Scientist: The target is a tail assembly chaperone from Sphingomonadales, or possibly one domain of it.

Target sequence: MDIGNLGKKIDLNPGTWIEDVPDMEGVRFLVRSTNFKPFKIASAGLARRSGKKLRTDAGVVNFAVTMGSALAEHILLDWDGVTENGKPLKYDAKKALALLTADDDFGIGDAYRRAVEWAGDQVAERIAETAEEAAGN

Starting binder, a 68-residue miniprotein: MDEDDLDEAEREFNSAFRYFWRIWRKYRRAKRKGKPTKKIRKKFYRAARAFLRAADLFLDALEDDDDD

Structure prediction before any mutation:
Amino acid sequence: MDIGNLGKKIDLNPGTWIEDVPDMEGVRFLVRSTNFKPFKIASAGLARRSGKKLRTDAGVVNFAVTMGSALAEHILLDWDGVTENGKPLKYDAKKALALLTADDDFGIGDAYRRAVEWAGDQVAERIAETAEEAAGN
Amino acid sequence: MDEDDLDEAEREFNSAFRYFWRIWRKYRRAKRKGKPTKKIRKKFYRAARAFLRAADLFLDALEDDDDD
């Protein structure tokens, strides 16, 4: 088995389209659940590497930016209705990474990180609800 | 390490992660608006320590599970 193909098997989680994103009218995201294990592992690793820097404003800002990379890599898969300079912006993985890691301190990167995280949480809630119904709880 | 320890570490990580992010966003908003931040900054320091500890425990549990 080619080691490179292991990632394809982990990506058998194709995500869910989430609409009605707060404060982002007309936008929808295709996202994985925030319970997606590779995202959790990436998040925990970023926190460990940050360490004591999380006790400083600059360190927190840097951590938020690097969490954007985890969201871009593991959670956000596609979008629809996003615009740039008034024109529709086609989903592109490099553009999504740049947007989610933008260090603008109270701006667009933070807004998109929050929105994508919220969307992934909606998927997590839907999966949990479905599993409880199927199992008869 | 057994599955109960990993499951507990994961739950604690999830809880600490969500709380840390919530408190950090409140702190950022207060700073942006020029509001006093002393109380929320103290909550943030506690949340950051708890998050770091939970992250470390979760990764350790994963590493021990892989060794089994």
């Amino acid at each position: 088995m080619d080691i490179g193909n292991l990632g394809k098997k982990i990506d058998l989680n194709p995500g869910t389209w989430i609409e009605d994103v707060p404060d982002m009218e007309g936008v929808r995201f295709l996202v994985r659940s925030t319970n997606f294990k590779p995202f959790k592992i990436a998040s925990a690793g970023l926190a460990r590497r940050s360490g004591k820097k999380l006790r400083t404003d600059a360190g927190v800002v840097n951590f938020a930016v690097t969490m954007g990379s985890a969201l871009a890599e593991h959670i956000l898969l596609d979008w629809d209705g996003v615009t740039e300079n008034g024109k529709p912006l086609k989903y592109d993985a490099k553009k999504a990474l740049a947007l989610l890691t933008a260090d603008d301190d109270f701006g667009i990167g933070d807004a998109y990180r929050r929105a994508v995280e919220w969307a992934g949480d909606q998927v997590a809630e839907r999966i949990a609800e479905t599993a409880e119904e199927a199992a008869g709880n | 390490m057994d599955e109960d320890d990993l499951d507990e570490a994961e739950r604690e990580f999830n809880s600490a992660f969500r709380y840390f992010w919530r408190i950090w966003r409140k702190y950022r908003r207060a700073k942006r608006k020029g509001k006093p931040t002393k109380k929320i900054r103290k909550k943030f320091y506690r949340a950051a320590r708890a998050f770091l500890r939970a992250a470390d425990l979760f990764l350790d549990a994963l590493e021990d599970d892989d060794d089994d």

Where do they meet?

Colleague: Two binder helices lie across a mostly helical site. The target offers a nonpolar patch around Ala44, Leu54, Val60, Phe63 and Met67, bordered by charged residues such as Lys40, Arg48, Asp57 and Glu117. All structures here are modeled, and every verdict on binding is a prediction drawn from them, not a measurement.

Scientist: Take R18K+R28K. The binder's Arg18 grazes target Asp121, and its Arg28 rests on target Phe106.

Colleague: That is predicted to weaken binding. Lys18 pairs with target Glu117 and Asp121, and Lys28 with Asp103, but the binder's hydrogen bond and salt bridge to target Asp57 disappear, perhaps outweighing the gains. The starting design remains the running best.

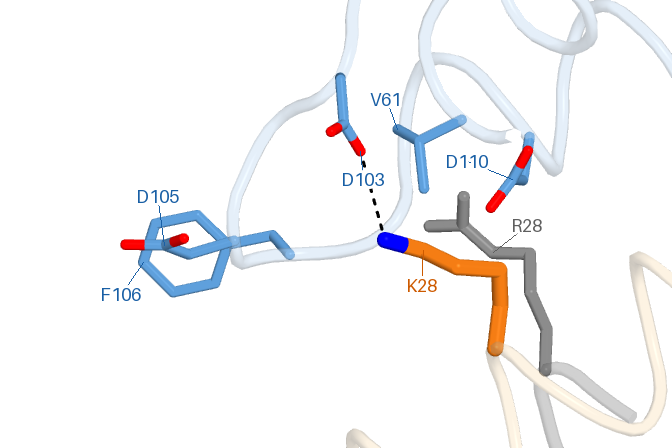
R28K near target Asp103, Phe106 and Asp110, with the old side chain gray, the new one orange and target residues blue. Only one of the repeated predictions is pictured each time, with dashes for its possible hydrogen bonds; only those that persist from model to model count as bonds in the text.

Scientist: What about F17Y+D56N? Binder Phe17 lies against target Phe39, Ser43 and Met67, while Asp56 forms a salt bridge and a backbone hydrogen bond with target Arg48.

Colleague: Predicted binding is improved, making this the running best. Tyr17 keeps Phe39 and Met67 and hydrogen-bonds to target Glu117, while Asn56 holds Arg48 through hydrogen bonds. Tyrosine plausibly suits a spot where nonpolar surface meets an acid, though either substitution could be responsible.

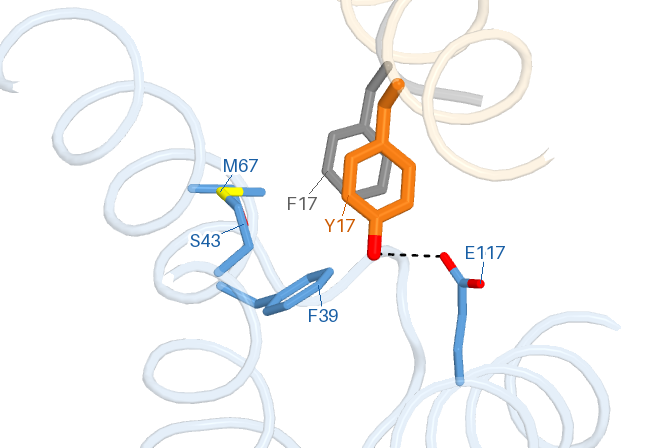
F17Y with target Phe39, Ser43, Met67 and Glu117.

Scientist: And F13Y+Y45W+F58S? Binder Phe13 touches target Lys40, Ser43 and Ala44, and Phe58 touches Lys40 and Ile41. Binder Tyr45 now contacts Thr56, Asp57 and Val60, hydrogen-bonding to Asp57.

Colleague: This variant is expected to be a much weaker binder. Tyr13 retains only Lys40, Trp45 moves to target Leu54 without the Asp57 bonds, and Ser58 has no stable partner. Losing both packing and hydrogen bonds probably explains it.

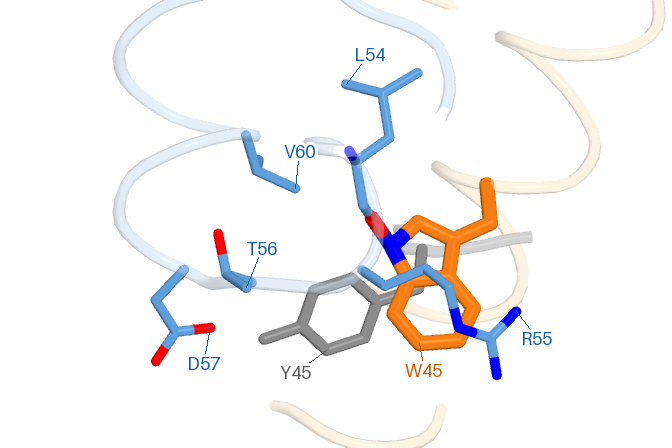
Y45W with target Leu54, Arg55, Thr56, Asp57 and Val60.

Scientist: Suppose we take Y45H+F51L, replacing that same tyrosine along with binder Phe51, which sits on target Phe63 and Met67.

Colleague: The pair is expected to help, and becomes the running best. His45 hydrogen-bonds to target Asp57 and the Leu54 backbone while lying against Arg55 and Thr56. Leu51 keeps Phe63. A compact polar ring may fit this edge better than bulky tryptophan, but the leucine's share is unknown.

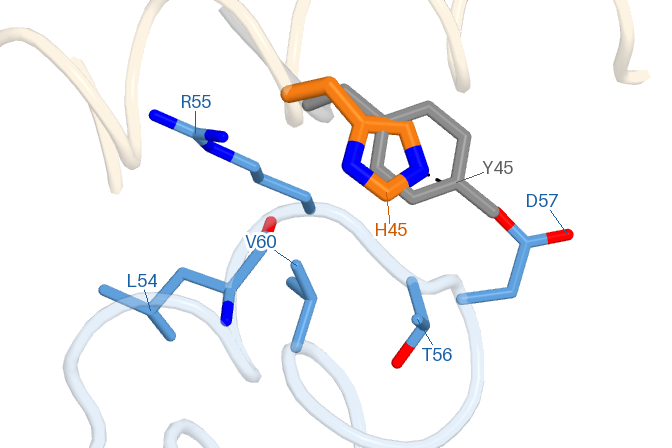
Y45H with the target stretch from Leu54 to Asp57, plus Val60.

Scientist: How about E10Q+R28N+A55I? Binder Glu10 forms salt bridges with target Lys37 and Lys40, Arg28 now does so with Asp103 and Asp110, and Ala55 touches Ala44.

Colleague: Predicted binding is reduced. Gln10 merely rests on Lys40, and Asn28 brushes target Phe106. Ile55 reaches target Ala44, Ala47 and Arg48, and the binder shifts position. The missing charge pairs could matter, as could forcing a branched side chain into alanine's space.

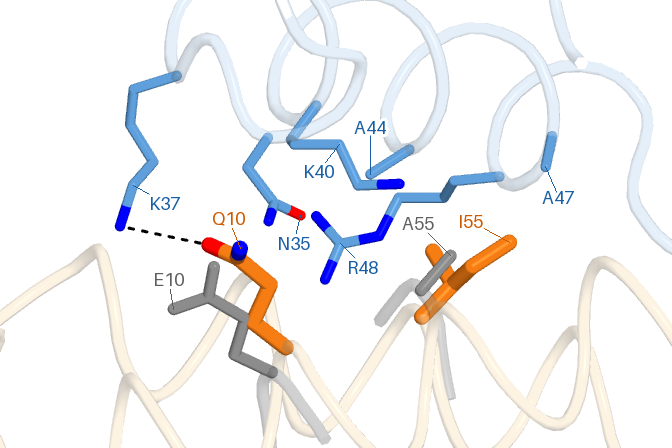
E10Q and A55I with target Lys37, Lys40, Ala44, Ala47 and Arg48.

Scientist: Consider N14D+R18K. Binder Asn14 hydrogen-bonds to target Lys40, and Arg18 now pairs with target Asp121.

Colleague: Predicted binding is essentially unchanged, so the running best stays. Asp14 makes a salt bridge with Lys40, while Lys18 finds no lasting partner. The gain and loss may cancel, or both may be minor.

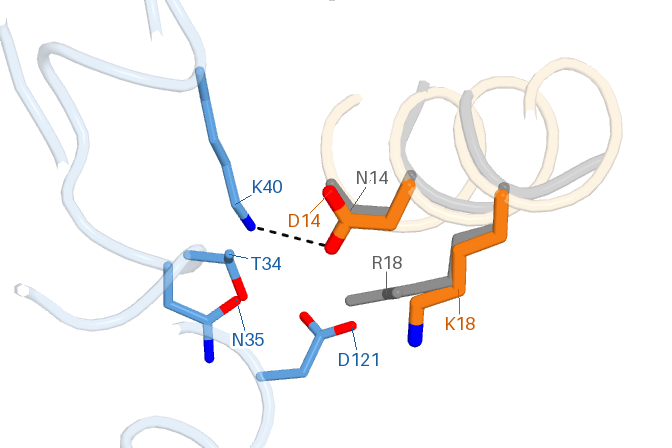
N14D and R18K with target Lys40 and Asp121.

Scientist: What does N14L+L62G do? It replaces that asparagine beside target Lys40, and binder Leu62, which touches target Ile41.

Colleague: It is predicted to impair binding. Leu14 leans on Lys40 but cannot hydrogen-bond through its side chain, and Gly62 loses Ile41, although binder Leu59 picks it up. The lost bond may count, and glycine may also loosen the helix.

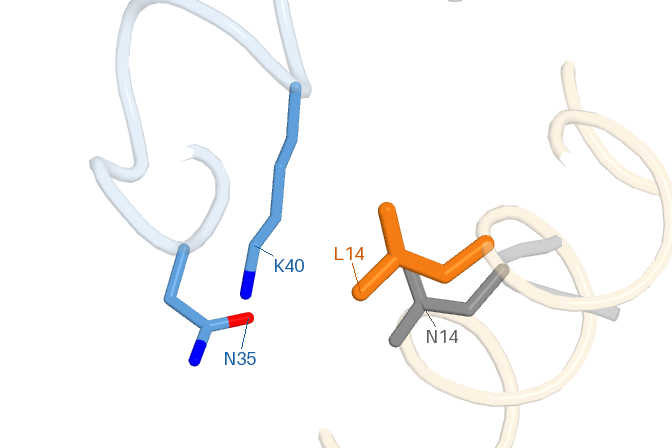
N14L with target Asn35 and Lys40.

Scientist: And N56A+L59F? Binder Asn56 hydrogen-bonds to target Arg48, and Leu59 nestles against Ala44 and Arg48.

Colleague: Expect that to hurt considerably. Ala56 lets go of Arg48, and Phe59 trades Ala44 for target Gly45. Other binder contacts with target Lys37, Lys40 and Ile41 also vanish, suggesting that the larger ring, the missing hydrogen bonds or both unsettle this end of the interface.

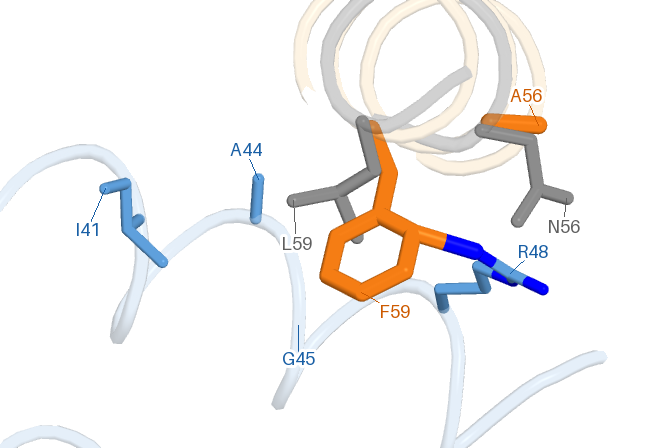
L59F and N56A with target Ile41, Ala44, Gly45 and Arg48.

Scientist: Take W24Y+F44T. Binder Trp24 covers target Val61 and Ala64, and Phe44 touches target Val60.

Colleague: Predicted binding is about the same, and the variant is not adopted. Thr44 scarcely reaches Val60, but Tyr24 covers it along with Val61 and Ala64. One ring may be making up for the loss of the other.

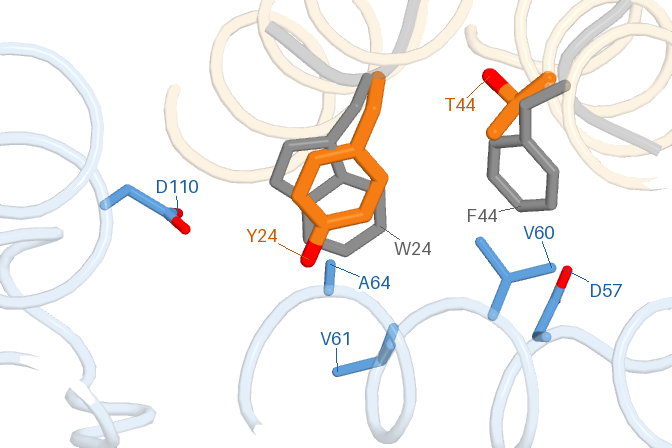
W24Y and F44T with target Asp57, Val60, Val61 and Ala64.

Scientist: What about F20M+W21I? Binder Phe20 contacts target Val60, Phe63 and Ala64, and Trp21 contacts Ala64 and Met67.

Colleague: That is predicted to weaken binding sharply. Met20 touches target Leu54 and Val60 instead, while Ile21 hardly meets Ala64 and loses Met67. Removing both rings likely leaves the nonpolar center poorly covered.

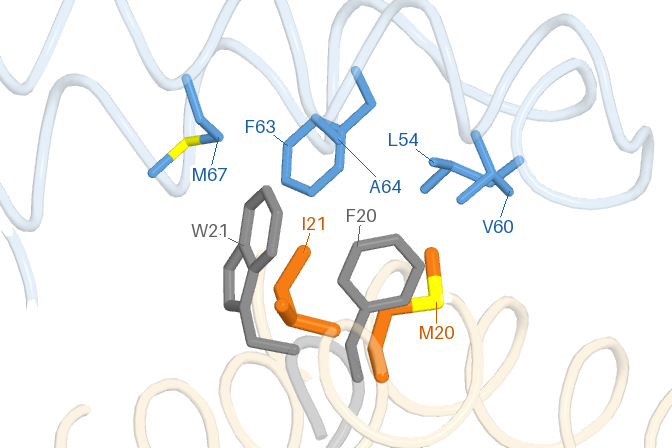
F20M and W21I with target Leu54, Val60, Phe63, Ala64 and Met67.

Scientist: How does F13M+R29K+A55H fare? Binder Phe13 spans target Lys40, Ser43 and Ala44, Arg29 sits near the like-charged target Arg114, and Ala55 touches Ala44.

Colleague: Predicted binding is greatly reduced. Met13 keeps only Lys40, Lys29 has no consistent contact, and His55 presses on Ala44 and target Ala47. As in earlier variants, replacing Phe13 or enlarging Ala55 accompanies a decline, so the surface around Ala44 may need a close fit.

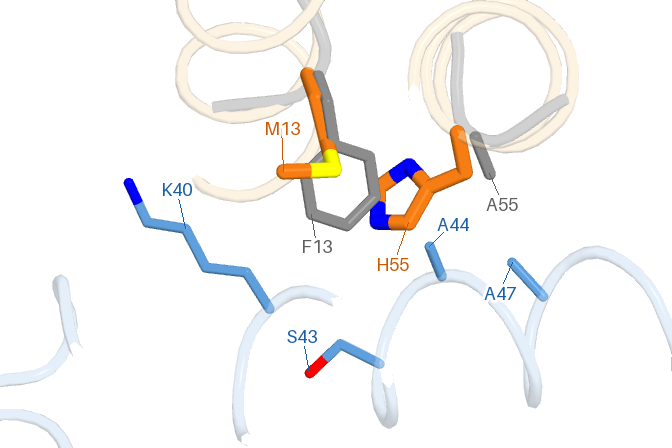
F13M and A55H with target Lys40, Ser43, Ala44 and Ala47.

Scientist: Consider W21F+I23V+R49G. Binder Trp21 lies on target Ala64 and Met67, while Ile23 and Arg49 make no steady contact with the target.

Colleague: This is expected to be a stronger binder, and it becomes the running best. Phe21 keeps both partners, unlike isoleucine earlier, so a smaller ring seems sufficient. Val23 and Gly49 have no stable partners either, and the contacts leave the gain unexplained.

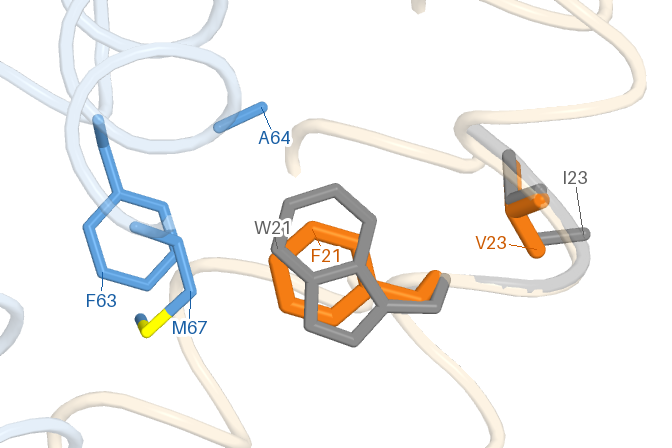
W21F and I23V with target Phe63, Ala64 and Met67.

Scientist: And L52E+F58W? Binder Leu52 fits against target Arg48, Gly51 and Leu54, and Phe58 now rests on Lys40 and Ala44.

Colleague: The pair is predicted to impair binding severely. Glu52 retains only Gly51, whereas Trp58 keeps both partners. Putting a charge where leucine covered nonpolar surface is a likely cost, though tryptophan's bulk cannot be excluded.

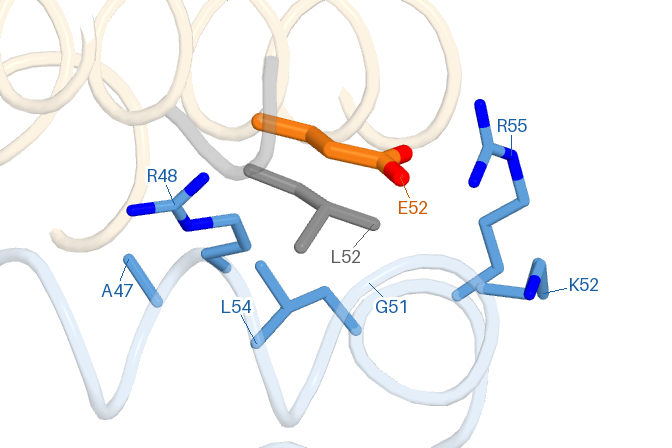
L52E with target Ala47, Arg48, Gly51, Leu54 and Arg55.

Scientist: What if it is Y27F+L52E+F58W, adding a substitution at binder Tyr27, which only brushes target Val61?

Colleague: That is expected to hurt too, though less severely. Phe27 grazes target Asp57, Glu52 gains a salt bridge with Arg55, and Trp58 extends to Lys37 and Ile41. These contacts may soften the loss, but Leu54 is still out of Glu52's reach, and how Y27F alters them is unclear.

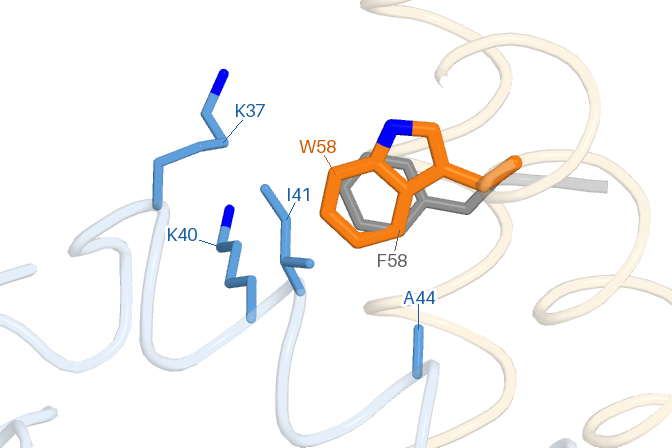
F58W with target Lys37, Lys40, Ile41 and Ala44.

Scientist: Take R25Y+A48G. Binder Arg25 pairs with target Glu117 while lying against the like-charged Arg114, and binder Ala48 touches target Leu54.

Colleague: The variant is expected to be a weaker binder. Tyr25 rests on target Asp110 and Arg114 and hydrogen-bonds to the Arg114 backbone, but the salt bridge is gone. Gly48 barely reaches Leu54. Those losses may outweigh any relief from charge repulsion.

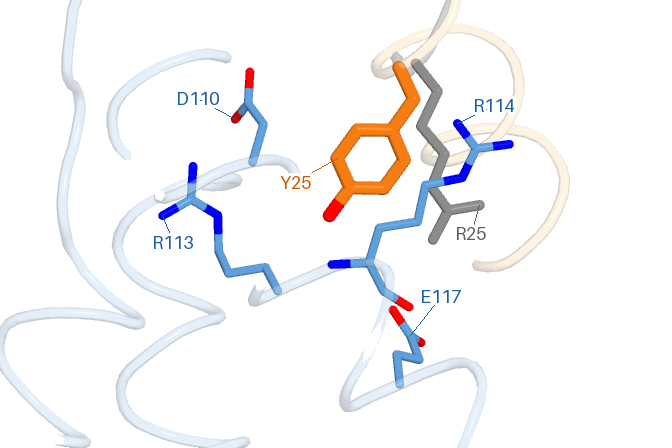
R25Y with target Asp110, Arg113, Arg114 and Glu117.

Scientist: And W24Y+A48G, with binder Trp24 starting on target Val61 and Ala64, and Ala48 on Leu54?

Colleague: Predicted binding is reduced. Tyr24 keeps both partners and hydrogen-bonds to target Asp110, while Gly48 again nearly loses Leu54. Since W24Y appeared in a neutral variant and A48G in two unfavorable ones, suspicion falls on glycine, which lacks alanine's methyl group and helix preference.

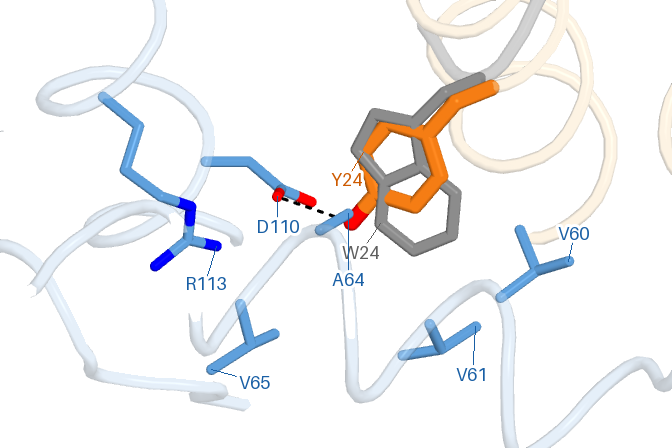
W24Y with target Val60, Val61, Ala64 and Asp110.

Scientist: What about Y27F+K33R? Binder Tyr27 has just that glancing contact with target Val61, and Lys33 has no steady partner.

Colleague: Predicted binding is effectively unchanged, and the running best stands. Neither new residue holds a target contact, as might be expected of conservative substitutions outside the main interface.

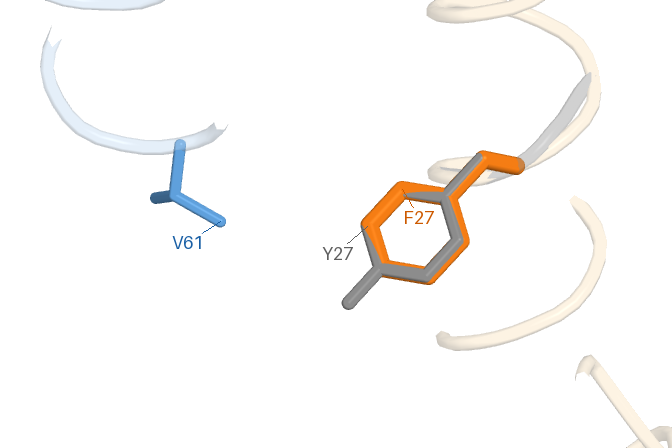
Y27F with target Val61.

Scientist: Which design comes out best overall?

Colleague: The one carrying F17Y+W21F+I23V+Y45H+R49G+F51L+D56N. It is predicted to bind far better than the start, with a confidently modeled interface.

Final sequence: MDEDDLDEAEREFNSAYRYFFRVWRKYRRAKRKGKPTKKIRKKFHRAAGALLRAANLFLDALEDDDDD

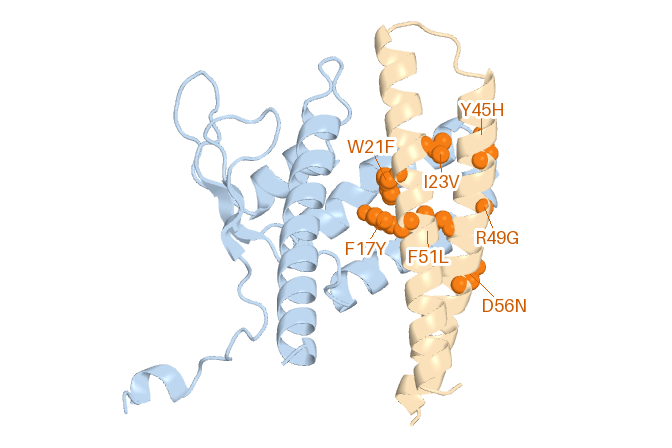
The whole final complex, with the target pale blue, the binder pale orange and side chains that differ from the start as orange spheres.

Scientist: So what does this target want from a binder?

Colleague: The predictions favor aromatic rings at binder positions 20 and 21, over target Phe63, Ala64 and Met67, and phenylalanines at 13 and 58, beside target Lys40 and Ala44. Binder leucines at 51, 52 and 59 and alanines at 48 and 55 complete the nonpolar fit.

Around that, they favor matched polar groups: binder Tyr17 and Arg25 for target Glu117, His45 for Asp57 and the Leu54 backbone, Asn56 for Arg48, Glu10 for Lys37 and Lys40, and Arg28 for Asp103 and Asp110.

Because the substitutions come in groups, individual roles remain inferences. Still, the predictions argue against stripping the central rings, adding bulk at binder positions 55 or 59, placing a charge at 52, or trading alanine or leucine for glycine where it touches the target.